# Mutational analysis of a minibinder against a PepSY domain-containing protein

The binder covers a surface formed by a helix, the neighbouring strands and several loops of a PepSY domain-containing protein from an unclassified Hyphomicrobium. This surface mixes basic, acidic and hydrophobic side chains, and the 63-residue minibinder meets it with helices 2 and 3 and the loop between them.

Target sequence: MHPLFKAFIVAGLAGVLPGPSAADTPSGLADLAGVKGRDGESELLARGYTFHHGAEAKNGKITVWWNGVTQSCVEVLTQDGRYAAITTAPVKECEGDPR

Starting binder sequence: QPGSRLSPEVRAEFDRLIRYAEANGDRQAADHLRWFLEIADDDDEGSDEAGRRFLRLLRRQVA

Structure prediction before any mutation:
């Protein structure tokens, strides 16, 4: 497909760095933006992510995932059954007891 | 109706696994199984294949 899809860049627009929150998608997961949540859940599992917890949000559902190989924590916002945002989260969000 | 539900057969499999996970104290797996069902129910296109794939992958993690 398009090898350029991994480069979303525009984060440097007008020098608002390191500010763009929704644009901080891990490059290894950028292809999951917009997918149906039922498919994204399997893709995260297949890529070594383990579900940590979920929470209701004002405008959707949030799930938090841990990857023990890369030692990274990721937050996914799902709206209307689709992955609307995928962002790196602080490791501490993947520590402690799920609610 | 939202016609996006998993088939009764696949849903029953999720329900059995939820009860099994709860009986073994695996709240995280039970919560994930329930969370998946809620996400899938928000989609107006059902997909038993997606549900079965998820279960295969989850079972590999829940050793």
């Amino acid at each position: 497909m398009h090898p350029l899809f991994k480069a979303f860049i525009v984060a440097g627009l007008a020098g608002v760095l390191p500010g763009p929150s929704a644009a901080d998608t891990p490059s290894g997961l950028a292809d999951l933006a917009g997918v149906k949540g039922r498919d994204g859940e399997s893709e995260l599992l297949a890529r070594g992510y383990t579900f940590h917890h979920g929470a209701e949000a004002k405008n959707g559902k949030i799930t938090v995932w841990w990857n023990g190989v890369t030692q990274s924590c990721v937050e996914v916002l799902t709206q209307d059954g689709r992955y609307a945002a995928i962002t790196t989260a602080p490791v501490k969000e993947c520590e402690g007891d799920p609610r | 109706q939202p016609g996006s539900r998993l088939s009764p057969e696949v849903r029953a499999e999720f329900d059995r696994l939820i009860r099994y996970a709860e009986a073994n104290g695996d709240r995280q797996a039970a919560d994930h199984l329930r969370w998946f069902l809620e996400i899938a129910d928000d989609d107006d296109e059902g997909s038993d294949e997606a549900g079965r794939r998820f279960l295969r992958l989850l079972r590999r993690q829940v050793a």

All structures and outcomes described here are computed, not measured. Each candidate is made from, and compared with, the template, meaning the best design so far. Target residues are labelled as such, and all others belong to the binder.

## 1. Ile39Leu + Glu45Trp

The Ile39Leu + Glu45Trp candidate is predicted to be a weaker binder than the template, here the starting design. Position 39, in helix 2, shifts its contact from target Gly37 to target Glu41. In the loop, Trp45 rests against target Gly37 and Arg38 and keeps the backbone hydrogen bond to the latter, but cannot replace the glutamate's salt bridge with target Lys36. Asp43 also loses its salt bridge with target Arg38, so poorer charge pairing is a plausible cause.

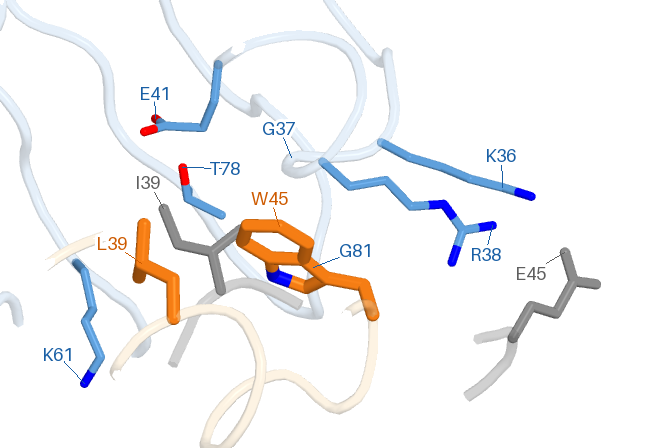
Ile39Leu + Glu45Trp near target Lys36, Gly37, Arg38 and Glu41, with old side chains gray, new ones orange and target residues blue. The close-ups each come from a single predicted structure, whose polar contacts are dashed; only those that persist from model to model count as bonds in the text.

## 2. His32Ile + Phe54Thr

Against the target, His32Ile + Phe54Thr is modelled to perform far worse than the template. His32, in helix 2, hydrogen-bonds to target Glu41 and touches target Leu45, Phe51 and Trp65, whereas isoleucine retains only target Phe51. In helix 3, Thr54 still reaches target Leu45 but gives up target Glu41 and the backbone hydrogen bond to target Ser42. Loop contacts also erode, and the effects of the two mutations cannot be separated.

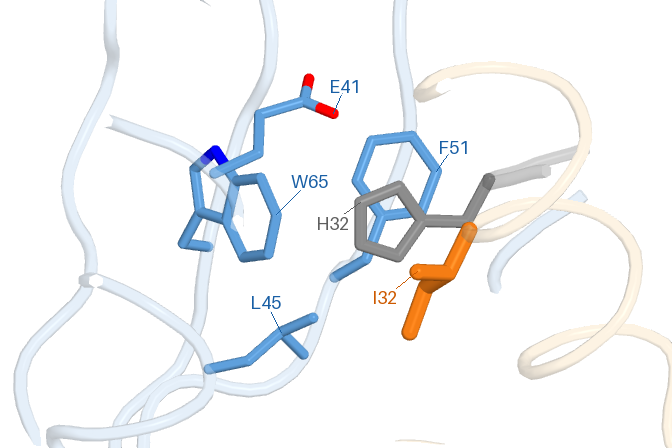
His32Ile beside target Glu41, Leu45, Phe51 and Trp65.

## 3. Glu45Ile + Gln61Met

Put simply, Glu45Ile + Gln61Met is expected to make the binder hold the target much less tightly. No reliable binding geometry emerges, so the new contacts are unknown. Isoleucine lacks the charge that pairs with target Lys36, and methionine, near the end of helix 3, lacks the amide that hydrogen-bonds to the backbone of target Tyr49. Either loss may contribute.

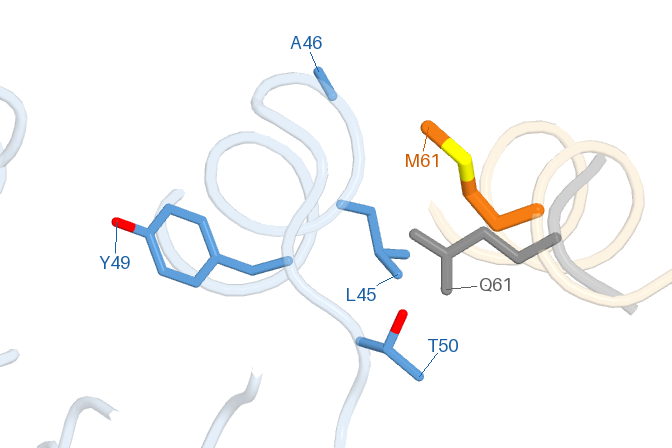
Gln61Met beside target Leu45, Ala46, Tyr49 and Thr50.

## 4. Glu45Phe + Gln61Ile

For Glu45Phe + Gln61Ile, the prediction is sharply reduced binding. The binder again cannot be placed with confidence. Although these side chains differ in shape from the previous pair, they too are nonpolar and cannot supply the original polar links to target Lys36 and Tyr49.

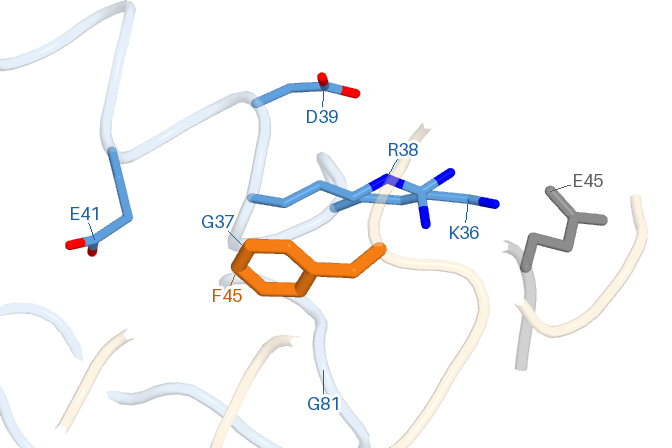
Glu45Phe laid onto the template's pose, near target Lys36, Gly37 and Arg38.

## 5. Phe36Val + Glu45Tyr

If tested, Phe36Val + Glu45Tyr is expected to come out far behind the template. Its position on the target is uncertain. Valine removes a helix 2 ring that lies against target Arg38 and Glu41, and tyrosine removes the charge facing target Lys36, so packing and electrostatics may both suffer.

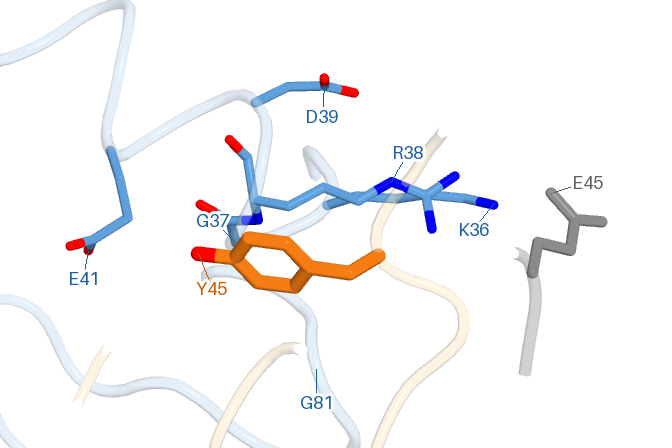
Glu45Tyr superimposed on the template's pose, near target Lys36, Gly37 and Arg38.

## 6. Glu38Gln

The Glu38Gln candidate is essentially no different from the template in predicted binding. Glu38, in helix 2, sits near the like charge of target Glu56, while neutral glutamine only grazes target Glu56 and Lys61. Any repulsion relieved appears minor, and the starting design remains the template.

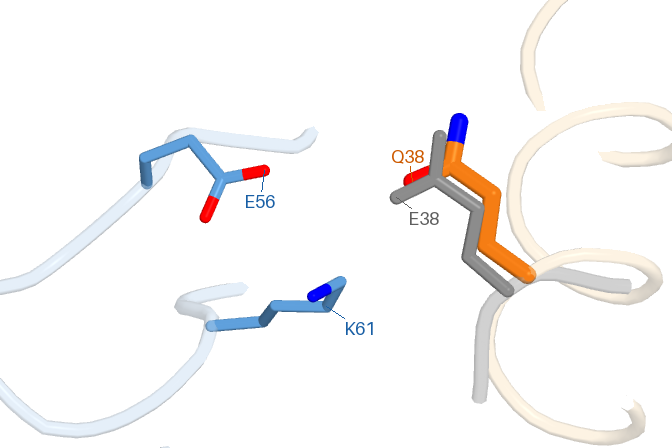
Glu38Gln beside target Glu56 and Lys61.

## 7. Asp26Lys

Against the target, Asp26Lys is predicted to perform better than the template. This loop position makes no lasting contact with the target before or after the charge reversal. Elsewhere, Leu57 loses target Ala46, and Gln61 loses target Leu45 and Tyr49, so the contacts do not explain the gain. Asp26Lys is carried forward.

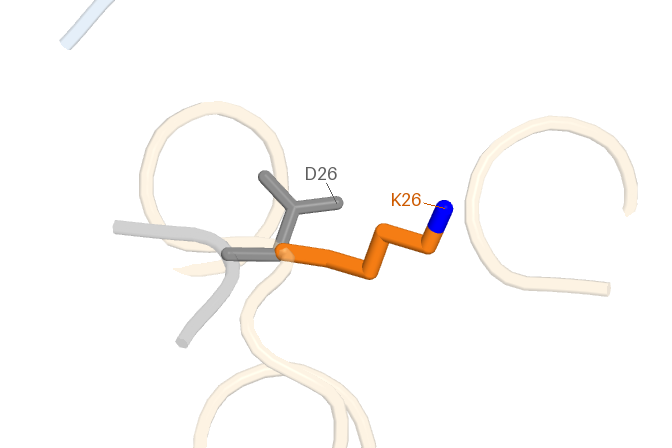
Asp26Lys, with no target residue close enough to be drawn.

## 8. Phe36Tyr + Leu58Ile

Phe36Tyr + Leu58Ile makes the modelled binder hold the target more tightly. Tyr36 preserves the ring's packing against target Arg38 and Glu41, and its hydroxyl adds a hydrogen bond to the backbone of target Arg38. Position 58, in helix 3, only brushes target Leu45 with either side chain. The new bond is a plausible explanation, although this pair alone cannot establish it. Both mutations join the template.

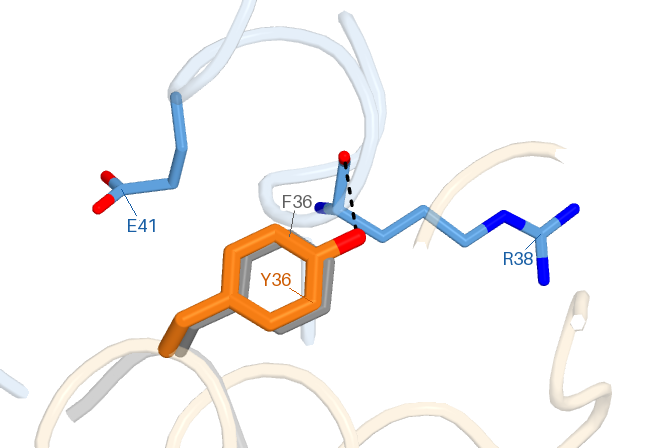
Phe36Tyr beside target Arg38 and Glu41.

## 9. Asp31Tyr + Trp35Ile

For Asp31Tyr + Trp35Ile, the prediction is no appreciable change in binding. Trp35 spreads from helix 2 across target Phe51, Gly54, Ala55, Lys61 and Thr63, whereas isoleucine reaches only target Thr63. One turn away, Tyr31 replaces a marginal contact with packing against target Phe51 and Gly54 and a hydrogen bond to the latter's backbone. Glu38 also gains a salt bridge with target Lys61. Gains and losses may cancel, and neither mutation is kept.

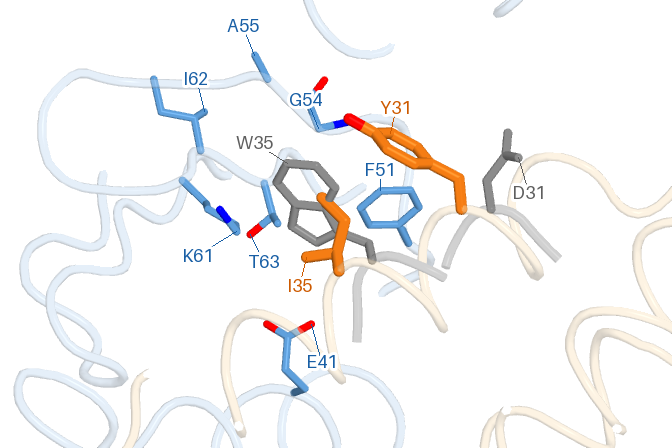
Asp31Tyr + Trp35Ile near target Phe51, Gly54, Lys61 and Thr63.

## 10. Phe54Ser + Leu57Ile

If tested, Phe54Ser + Leu57Ile is expected to fall far behind the template. Phe54 lies against target Glu41 and Leu45, which the small serine scarcely reaches. Ile57 keeps target Leu45 but loses target Ser42, and Tyr36 loses its hydrogen bond. Helix 3 probably needs hydrophobic bulk to sit properly on the target helix.

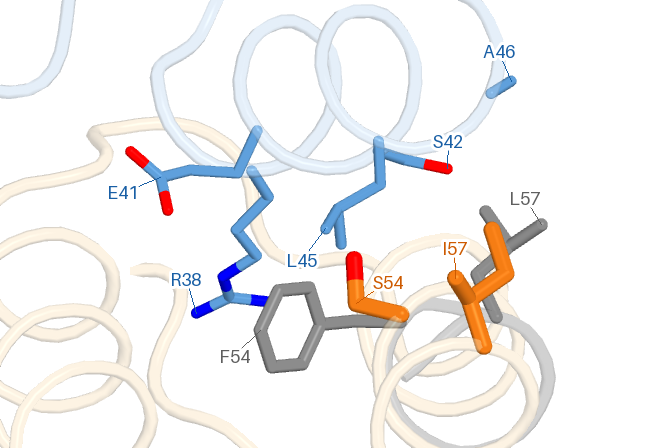
Phe54Ser + Leu57Ile beside target Arg38, Glu41, Ser42 and Leu45.

## 11. Arg53His

The Arg53His candidate is computed to bind about as well as the template. Arg53, in helix 3, touches target Ser42 and forms a salt bridge with target Glu43, while histidine merely skims target Ser42. That bridge seems to contribute little, and the template is unchanged.

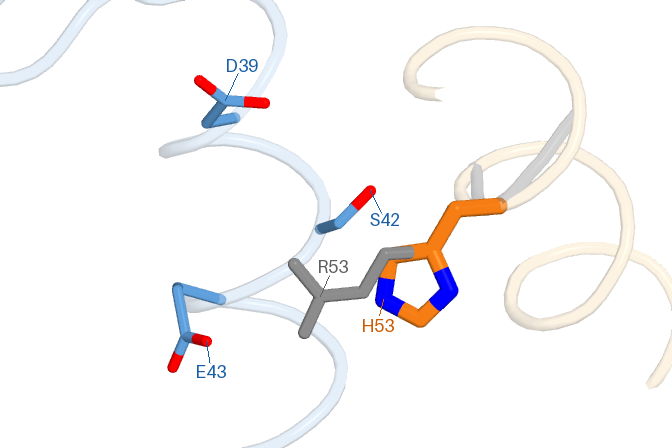
Arg53His beside target Asp39, Ser42 and Glu43.

## 12. Arg27Met + His32Asn

Against the target, Arg27Met + His32Asn is predicted to outperform the template. Early in helix 2, Arg27 grazes target Arg99, whereas methionine has no persistent partner. Asn32 keeps target Phe51 but relinquishes target Leu45 and Trp65 and the hydrogen bond to target Glu41. Elsewhere, Gln28 settles against target Pro98 and Ile58 against target Leu45. This repacking, or removal of a like charge, may help, but the contacts give no clear explanation. Both mutations are carried forward.

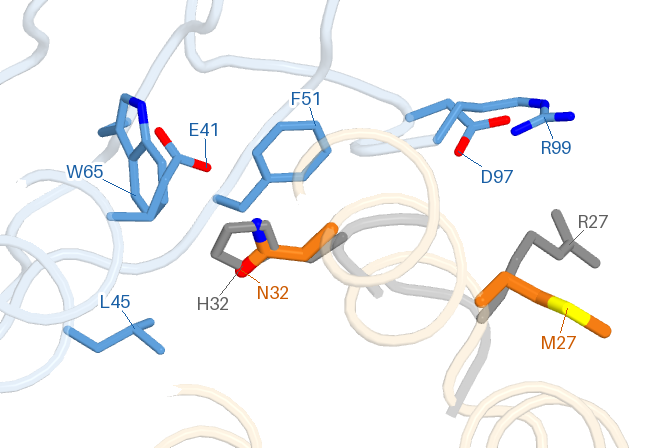
Arg27Met + His32Asn near target Glu41, Leu45, Phe51, Trp65 and Arg99.

## 13. Tyr36Phe

Put simply, Tyr36Phe is predicted to loosen the binder's hold on the target. The ring still lies against target Arg38 and Glu41, but the hydrogen bond to the backbone of target Arg38 disappears. Because this reversion removes only the hydroxyl, it supports the inference that the bond contributes to the gain in candidate 8. Tyr36 stays.

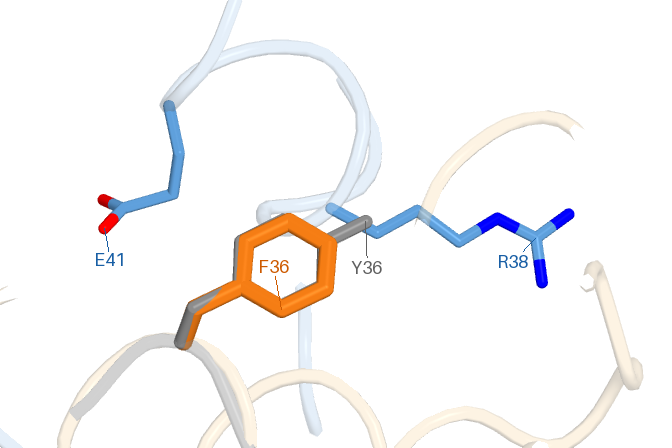
Tyr36Phe beside target Arg38 and Glu41.

## 14. Trp35His + Asp44Trp

For Trp35His + Asp44Trp, the prediction is greatly reduced binding. His35 hydrogen-bonds to target Glu41 and touches target Thr63, but lacks the tryptophan's broad coverage of the strands. In the loop, Trp44 forfeits the aspartate's salt bridge with target Lys36 and finds no stable contact. Either loss could account for the decline.

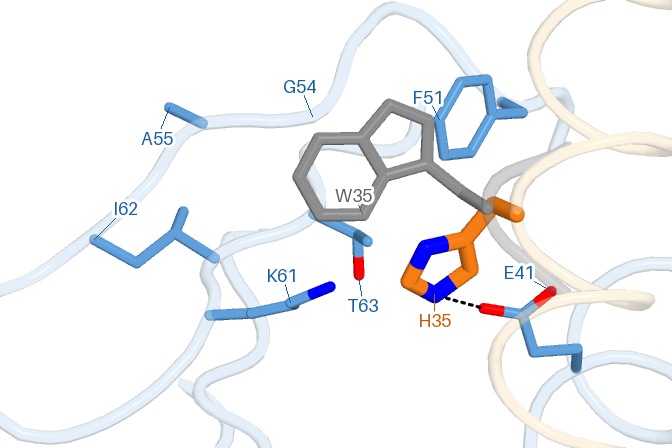
Trp35His near target Glu41, Phe51, Gly54 and Thr63.

## 15. Gln28Leu + Glu38Thr

If tested, Gln28Leu + Glu38Thr is expected to come out level with the template. Leu28, in helix 2, touches target Pro98 as glutamine does. Thr38 removes the like charge near target Glu56 and contacts target Lys61. As in candidate 6, neutralizing position 38 brings no evident benefit, and neither mutation is kept.

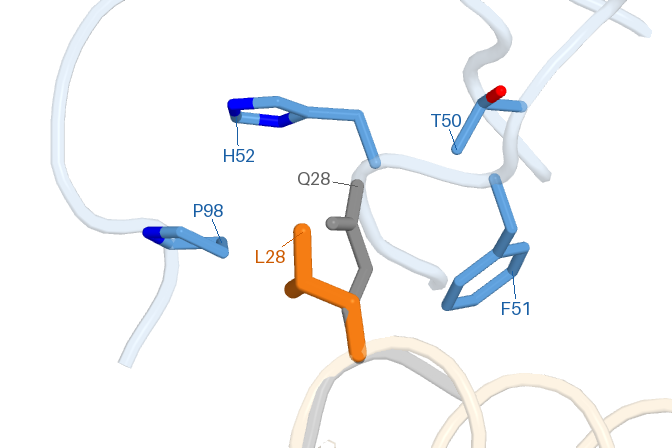
Gln28Leu near target Thr50, Phe51, His52 and Pro98.

## 16. Asp43Asn + Ala50Val

The Asp43Asn + Ala50Val candidate is predicted to be a far weaker binder than the template. No dependable bound arrangement is found. In the template, loop residue Asp43 forms salt bridges with target Lys36 and Arg38, while Ala50, in helix 3, sits against that same arginine. Asparagine removes the charge, and the branched valine may crowd the site.

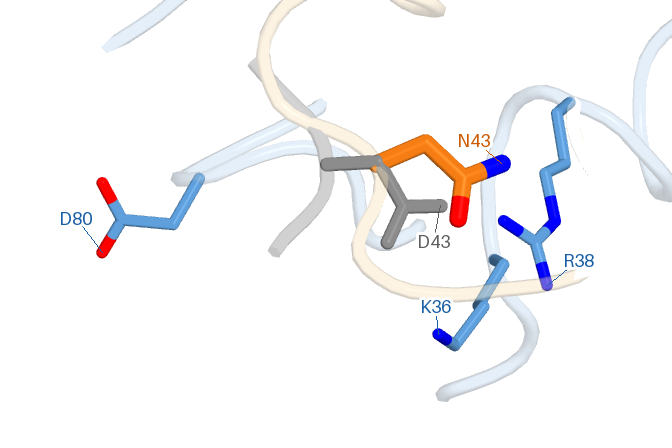
Asp43Asn laid onto the template's pose, near target Lys36, Arg38 and Asp80.

## 17. Asn32Phe + Tyr36Phe

Against the target, Asn32Phe + Tyr36Phe is modelled to perform far worse than the template. Phe32 extends beyond target Phe51 to target Glu41, Leu45 and Trp65. However, Trp35 loses target Phe51 and Gly54, and position 36 loses its hydrogen bond and its contact with target Glu41. The decline exceeds that of Tyr36Phe alone, suggesting that a bulky ring at position 32 displaces its neighbours in this background.

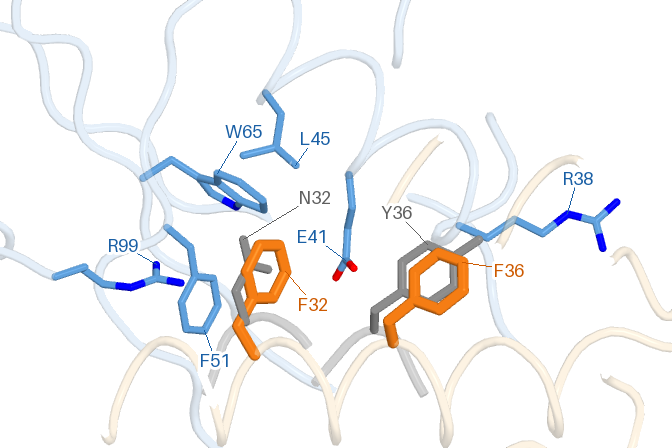
Asn32Phe + Tyr36Phe near target Arg38, Glu41, Leu45, Phe51 and Trp65.

## Final design

The best design, candidate 12, carries Asp26Lys + Arg27Met + His32Asn + Phe36Tyr + Leu58Ile. It is predicted to bind far better than the starting design, and its interface is modelled with confidence.

Final binder sequence: QPGSRLSPEVRAEFDRLIRYAEANGKMQAADNLRWYLEIADDDDEGSDEAGRRFLRLIRRQVA

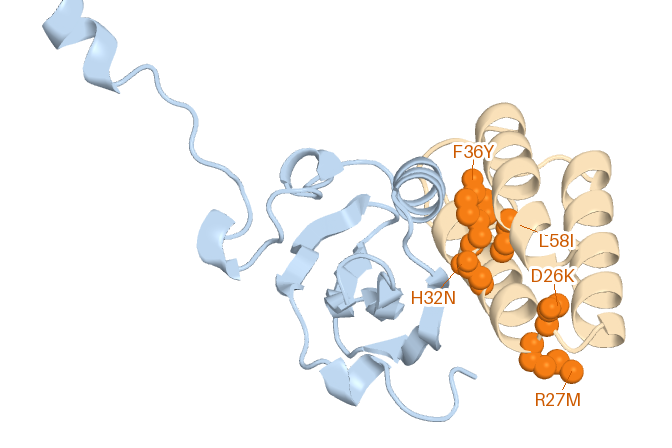
The whole final complex, with the target pale blue, the binder pale orange and side chains that differ from the start as orange spheres.

## What this target wants from a binder

On helix 2, the predictions favor tyrosine at position 36, which combines packing with a hydrogen bond to the backbone of target Arg38. They also favor a large aromatic over the target strands, supplied by Trp35 or perhaps by Tyr31. Lys26 helps for reasons the contacts do not reveal, while Met27 and Asn32 are supported only as a pair, and Ile58 only alongside Tyr36.

The favored loop is acidic, with Asp43, Asp44 and Glu45 facing the basic patch of target Lys36 and Arg38. Nearby, Asp42 pairs with target Lys61, although it is never varied. On helix 3, the predictions favor keeping the small Ala50 beside target Arg38 and the hydrophobic Phe54 and Leu57 against target Leu45. These loop and helix 3 preferences are inferred from paired mutations.

Positions 28, 38 and 53 tolerate the mutations tried, without predicted gain. The predictions argue against replacing loop acids with uncharged residues, shrinking Phe54, removing the Tyr36 hydroxyl, or adding hydrophobic bulk at position 32 at the expense of neighbouring contacts.